Minibinder mutations against a Clostridiaceae helicase helix-turn-helix domain-containing protein

Target sequence: MAGEKRKKVIIDNETRKVDEIAIDMLKNNIKIDEVSKEIEVSISTILGYVTDYIKEFGENGFNINLNDFYNEEEEETILKAINKVGYEKISLIKKELPDYIKYEAIRAVILKEFFKA

Starting binder sequence: NEELVDRAQDAIRRARHGLPLEEAERIYRELERAIREFERRRRRGPLSEQEEFQLRFLKRLARRVARIIRRLERRQ

Here is the predicted structure of the unmutated complex.
Amino acid sequence: MAGEKRKKVIIDNETRKVDEIAIDMLKNNIKIDEVSKEIEVSISTILGYVTDYIKEFGENGFNINLNDFYNEEEEETILKAINKVGYEKISLIKKELPDYIKYEAIRAVILKEFFKA
Amino acid sequence: NEELVDRAQDAIRRARHGLPLEEAERIYRELERAIREFERRRRRGPLSEQEEFQLRFLKRLARRVARIIRRLERRQ
């Protein structure tokens, strides 16, 4: 399930949006696995936050090993699906793929191909 | 270009299982023709982001098929 829901976390008596916390942690070179555990959101959700951040601010430079999320066969299969239905709607892409290909793989391929991450 | 993409990917999967050189060469020529059409269109006006991706994807497939052809030629 794609984790599109945002949470608020209280830090130092202030409420911050979860996506802002995730981005800040990633920019401080905290590994995405560790970010996921700390703020209790899926890796797929965090990759979505990164995508949204790049869309809004035009910045990348996140230290994420995107290739860790897929093998060559999965990459080719995902690219074929994107060729057919585009990259804008993750659910449409997922529908074109075998069930074993996870959302984080799809999001990682999109980040690599369209957002230069 | 969906049918061409399917055929190219199928050929790549079959490369270890007896893909004829002539079939690989035919697929390569079709890929190159599609690439040239995109590049001609780009010279006359901008391609969409999706079309730019489709061009990159065709080039990726063409490179893979070219490597297969070279391998098949060495084995005769």
């Amino acid at each position: 399930m794609a984790g599109e829901k945002r949470k608020k976390v209280i830090i130092d008596n202030e409420t911050r949006k979860v996506d802002e916390i995730a981005i800040d942690m990633l920019k401080n070179n905290i590994k995405i696995d560790e970010v996921s555990k700390e703020i209790e959101v899926s890796i797929s959700t965090i990759l979505g936050y990164v995508t949204d951040y790049i869309k809004e601010f035009g910045e990348n430079g996140f230290n994420i090993n995107l290739n860790d999320f897929y093998n060559e066969e999965e990459e080719e299969t995902i690219l074929k699906a994107i060729n057919k239905v585009g990259y804008e709607k993750i659910s449409l892409i997922k529908k074109e793929l075998p069930d074993y290909i996870k959302y984080e793989a799809i999001r990682a391929v999109i980040l690599k191909e369209f957002f230069k991450a | 270009n969906e049918e061409l993409v399917d055929r190219a990917q199928d050929a790549i999967r079959r490369a270890r299982h007896g893909l004829p050189l002539e079939e690989a060469e035919r697929i390569y020529r079709e890929l190159e023709r599609a690439i040239r059409e995109f590049e001609r269109r780009r010279r006359r006006g901008p391609l969409s982001e999706q079309e730019e991706f489709q061009l990159r994807f065709l080039k990726r497939l063409a490179r893979r098929v070219a490597r297969i052809i070279r391998r098949l030629e060495r084995r005769q």

The site lay mainly along a target helix carrying E76, L79, K80, I82, N83 and K84, and extended to Y87 in the following loop and to E113 and F114 in another helix. The 76-residue binder met it with helices 1 and 3. All structures and binding outcomes here came from computational prediction and were not measured. Each mutant was compared with its parent, the best design up to that point. Mutated positions are always the binder's.

The first mutation was R to K at position 16, a loop residue with no lasting target contact. After this change, the binder was predicted to bind about as before. K16 also stayed clear of the target and kept the positive charge, so the interface probably had little to respond to. The parent was kept.

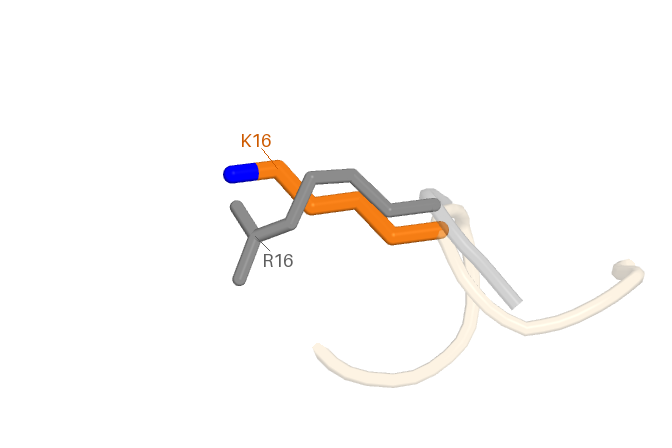
R to K at position 16, with no target residue near enough to draw; close-ups show the old side chain in gray, the new in orange and target residues in blue. The close-ups each come from a single predicted structure, whose polar contacts are dashed; the description keeps to bonds found in a majority of the models.

R to N at position 60, in helix 3, replaced an arginine that formed salt bridges with target E75 and E76 and lay against E76 and L79. Predicted binding went down sharply, and the mutation was dropped. The mutant could not be placed reliably on the target. Asparagine is short and neutral, so it probably could not stand in for a long, positive side chain beside these glutamates.

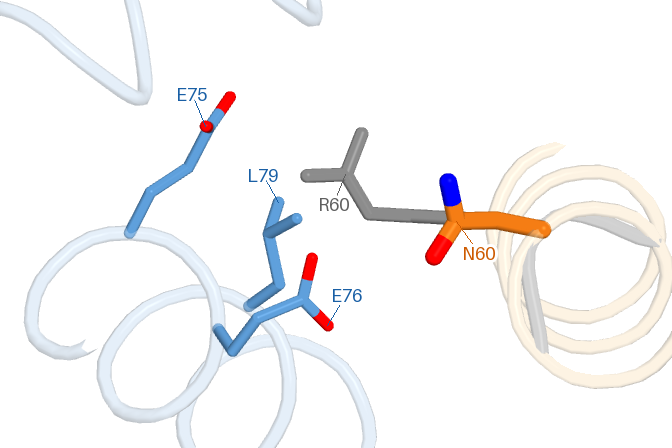
R to N at position 60, laid onto the parent's pose, with target E75, E76 and L79.

L to F at position 47 changed a loop residue that lay off the interface. Carrying it, the binder was expected to be about as strong as the parent, which stayed in place. The ring did not reach the target either, so the extra hydrophobic surface apparently went unused.

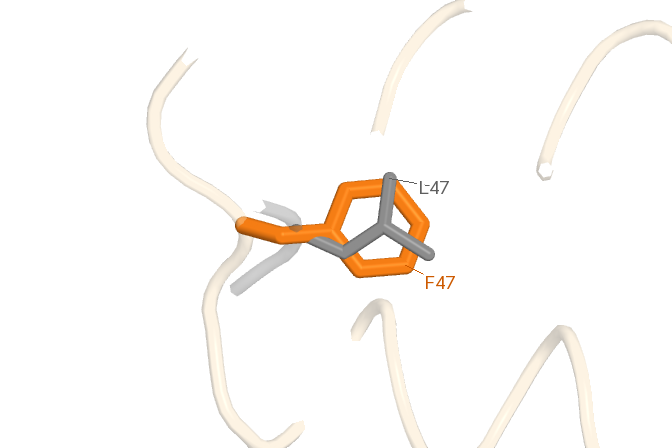
L to F at position 47, with no target residue near enough to draw.

F to W at position 53, in helix 3, altered a ring that nestled among target L79, I82, N83, E113 and F114. Predicted affinity turned out far lower, and F53 was retained. No dependable binding arrangement emerged. A likely explanation was that this enclosed spot suited a phenyl ring but had no room for the larger indole.

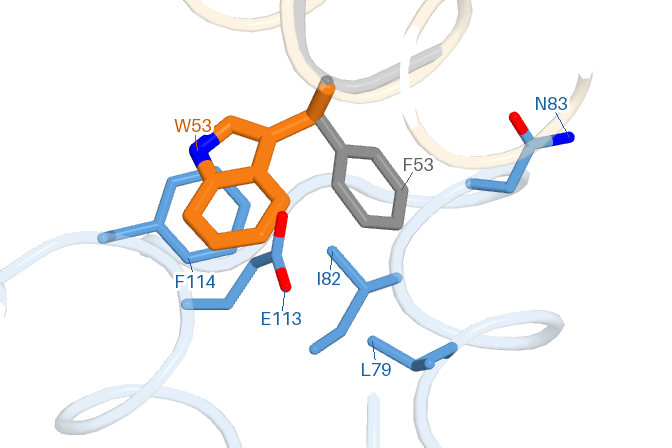
F to W at position 53, laid onto the parent's pose, with target L79, I82, N83, E113 and F114.

R to A at position 64, further along helix 3, removed an arginine that paired with target E72 and E76 and rested on E76. The computed effect on binding was negligible, and the parent remained. A64 made no lasting contact, and binder E49 lost its packing against target F114. These salt bridges seemed dispensable, perhaps because charge pairs at the edge of an interface compete with water.

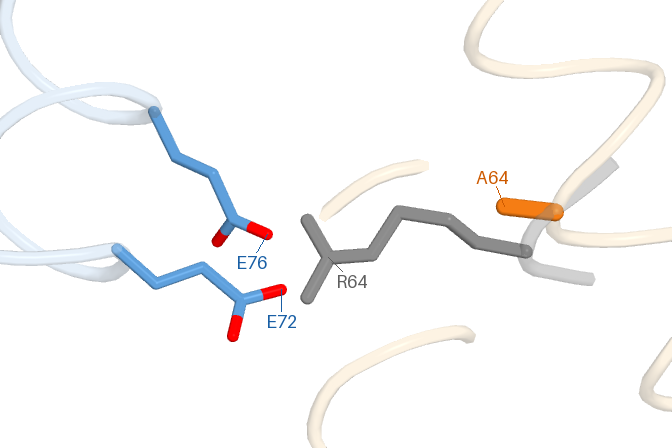
R to A at position 64, with target E72 and E76.

R to Y at position 60 again replaced the arginine that bridged target E75 and E76 and touched L79. Introducing tyrosine was predicted to lower binding greatly, so R60 stayed. The mutant's position on the target was uncertain. Neither a small polar residue nor a large aromatic one had served, which suggested a need for positive charge on a flexible side chain.

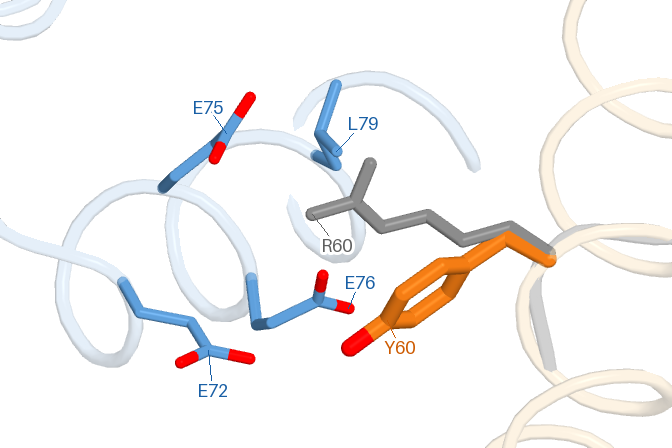
R to Y at position 60, laid onto the parent's pose, with target E72, E75, E76 and L79.

Q to E at position 50, in helix 3, changed a glutamine that hydrogen-bonded to the backbone of target I82 and N83. Afterwards, the binder was expected to bind much more loosely, and the mutation was discarded. There was no trustworthy model of the complex. Glutamate has nearly the same shape but cannot donate hydrogen bonds, and it probably set a negative charge against backbone carbonyls.

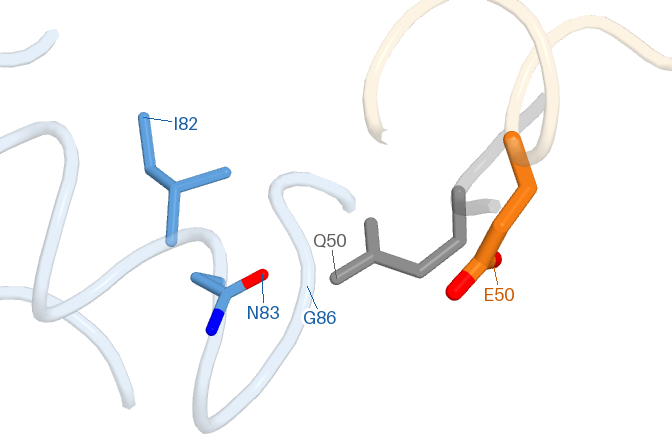
Q to E at position 50, with target I82, N83 and G86.

E to I at position 2, in helix 1, replaced a glutamate that lay against target K84 and formed a salt bridge with it. Predicted binding stayed put, as did the parent. I2 still rested on K84, so either the salt bridge added little or nonpolar contact with the lysine's carbon chain made up for it.

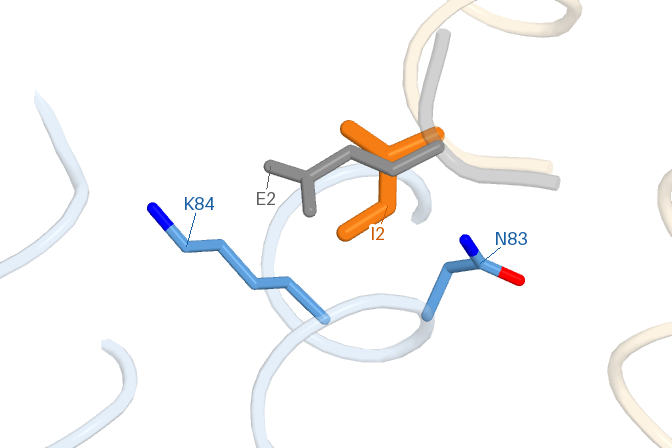
E to I at position 2, with target N83 and K84.

E to P at position 49, early in helix 3, replaced a residue that hydrogen-bonded to target Y87 and packed against Y87 and F114. With proline, the binder was predicted to be stronger, and this mutant became the parent. P49 sat against Y87. Binder Q50 lost its hydrogen bond to the target's N83 backbone, gained one to the Y87 backbone and settled against G86 and Y87. Binder R60 lost its E75 salt bridge and its L79 contact. Proline is well tolerated at the start of a helix, and it may have stiffened this end and seated it better on the target loop.

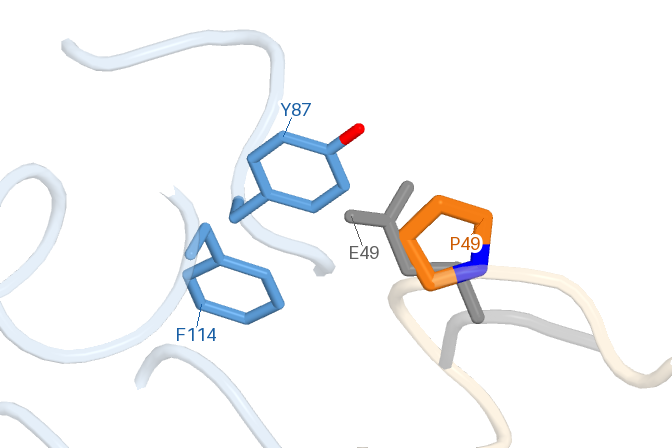
E to P at position 49, with target Y87 and F114.

Q to V at position 9, in helix 1, changed a residue that only grazed target E76 and K80 in this parent. Modelled affinity came out higher, and V9 was carried forward. Valine packed against both residues, probably on the nonpolar parts of their side chains. Binder N1 also gained a hydrogen bond to target N83, while binder R13 gained a salt bridge with E76 and a hydrogen bond to T77. The compact side chain may have let helix 1 sit closer.

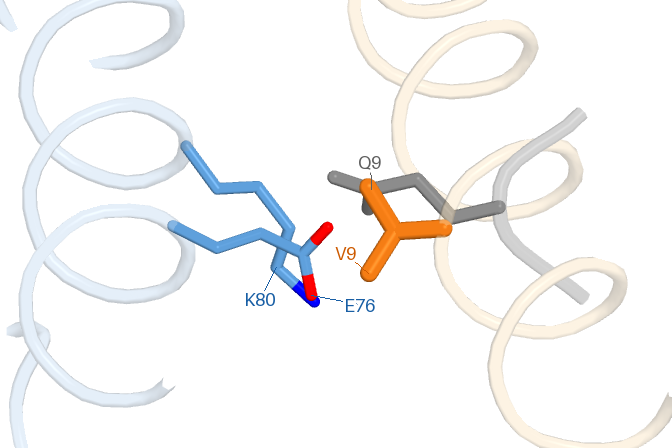
Q to V at position 9, with target E76 and K80.

E to Q at position 2 revisited the glutamate that lay against target K84 and paired with its charge. The predicted effect on binding was favorable, and Q2 joined P49 and V9 in the parent. Glutamine kept the K84 packing and hydrogen-bonded to N83 and to the backbone of K80 and K84. Its amide can donate hydrogen bonds, which neither glutamate nor isoleucine side chains can, and this probably accounted for the gain.

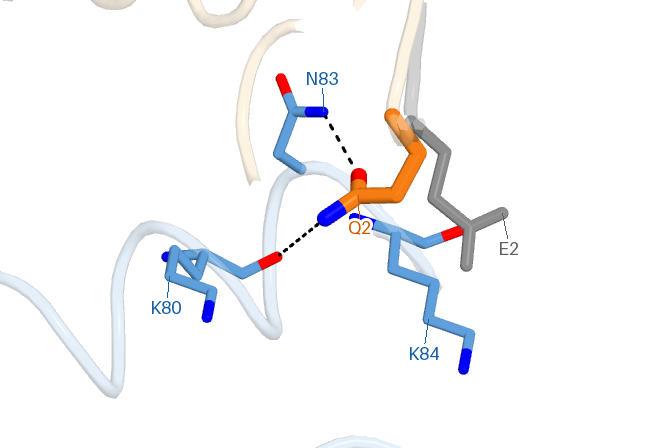
E to Q at position 2, with target K80, N83 and K84.

R to P at position 56, within helix 3, replaced an arginine that held target E113 through a salt bridge and a hydrogen bond to its backbone. Introducing proline was expected to weaken binding severely, and it was not kept. No reliable bound structure was obtained. Besides removing the charge, a mid-helix proline probably distorted the stretch carrying binder F53 and F57, and the two effects could not be separated.

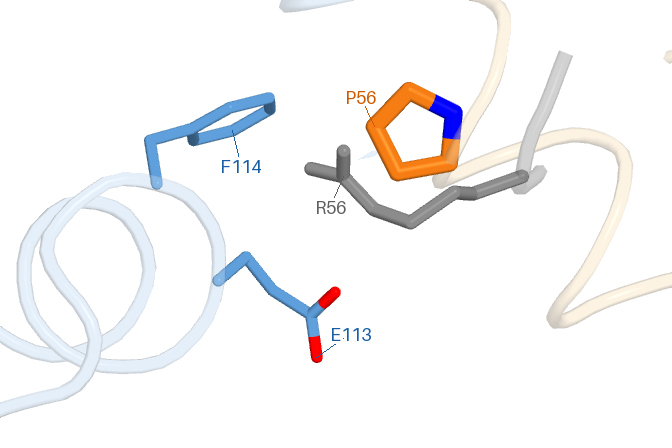
R to P at position 56, with target E113 and F114.

K to H at position 59 changed a helix 3 residue that did not engage the target. After the swap, predicted binding was much as before, and the parent stood. H59 made no lasting contact either, presumably because this position pointed away from the site.

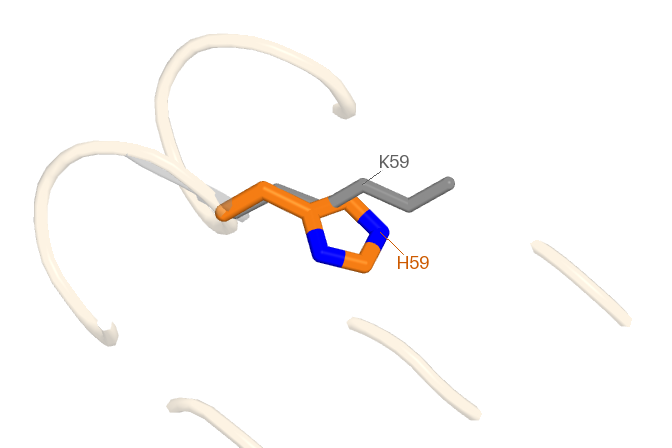
K to H at position 59, with no target residue near enough to draw.

R to Q at position 13, in helix 1, replaced an arginine that formed a salt bridge with target E76 and a hydrogen bond to T77, while lying near the like-charged K80. Computed binding went down, so R13 was kept. Q13 had no stable contact with the target. The arginine's bonds apparently outweighed any repulsion from K80.

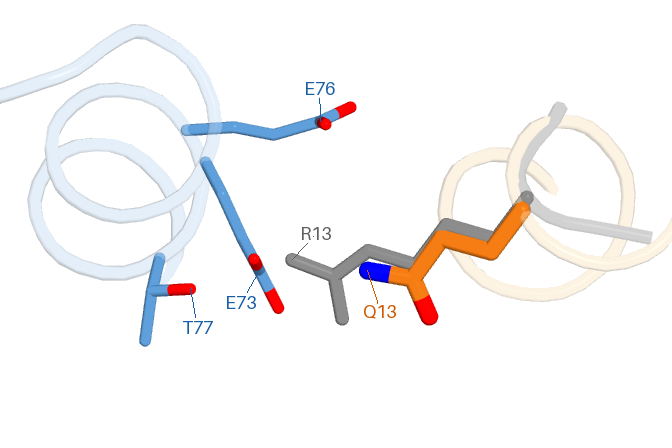
R to Q at position 13, with target E73, E76 and T77.

V to A at position 5, in helix 1, trimmed a residue that only brushed target K80 and N83. Carrying alanine, the binder was predicted to be far weaker than the parent, which was retained. A5 still brushed N83, and binder R60 regained contact with target L79. These small changes did not explain so large a loss.

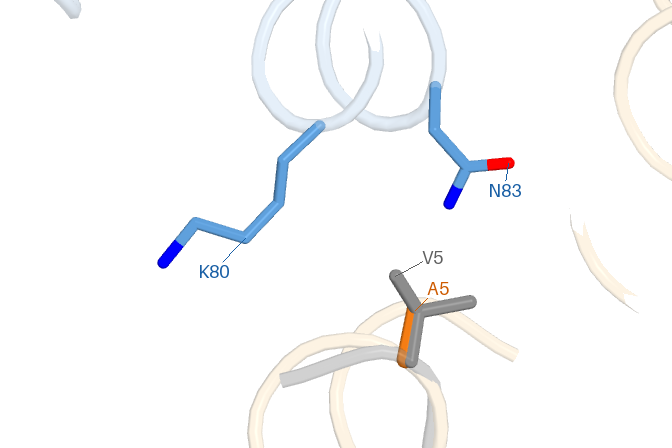
V to A at position 5, with target K80 and N83.

R to A at position 13 cut back the side chain that bonded to target E76 and T77. Predicted affinity turned out much lower, and the parent was unchanged. A13 made no lasting contact, again suggesting that the position needed arginine's reach and charge.

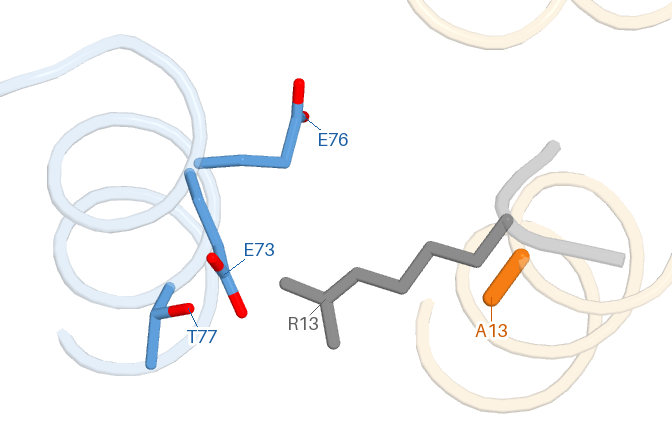
R to A at position 13, with target E73, E76 and T77.

R to D at position 13 reversed the charge of that same partner of target E76 and T77. The modelled effect on binding was unfavorable, and R13 stayed. D13 did not engage the target. Binder Q2 lost its hydrogen bonds to the K80 and K84 backbone and binder V9 lost contact with E76, although binder R60 gained a salt bridge to E76. Loss of the arginine's bonds was the likely common cause at this position, but the contacts did not explain why alanine fared worse than glutamine or aspartate.

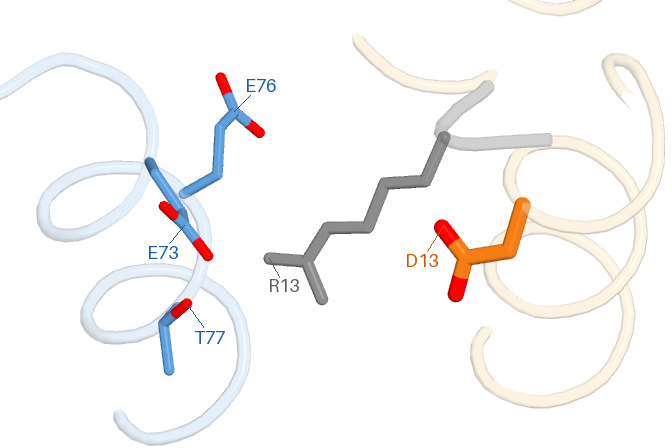
R to D at position 13, with target E73, E76 and T77.

The best design combined E to P at position 49, Q to V at position 9 and E to Q at position 2. It was predicted to bind far better than the starting binder, with a confidently modelled interface.

Final binder sequence: NQELVDRAVDAIRRARHGLPLEEAERIYRELERAIREFERRRRRGPLSPQEEFQLRFLKRLARRVARIIRRLERRQ

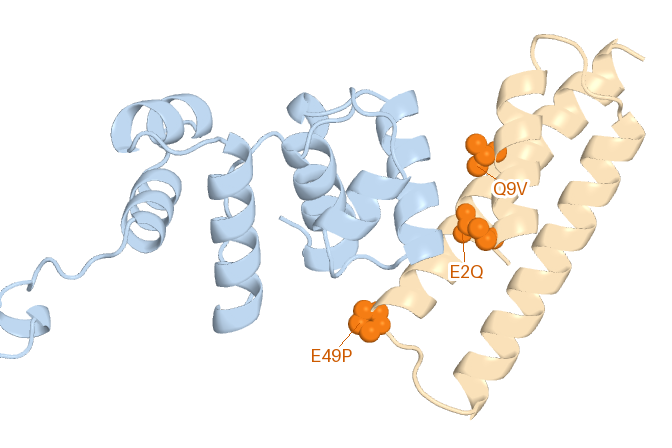
The final complex, with the target in pale blue, the binder in pale orange and side chains that differ from the start as orange spheres.

On binder helix 3, the predictions favored phenylalanine at 53 among target L79, I82 and F114, proline at 49 against Y87, and a hydrogen-bond-donating amide at 50 facing the target backbone. They also favored arginines at 56 and 60, both of which ended up paired with target E113. Binder Q54 and F57 contacted target N83 but were never varied. On helix 1, the preferred residues were glutamine at 2 for the target's K80 to K84 stretch, valine at 5, a compact hydrophobic valine at 9 against E76 and K80, and arginine at 13 reaching E76 and T77. Positions 16, 47, 59 and 64 tolerated the substitutions tried. The predictions argued against a larger ring at 53, an acid at 50, proline in the middle of helix 3, alanine at 5 and loss of the positive charge at 13 or 60.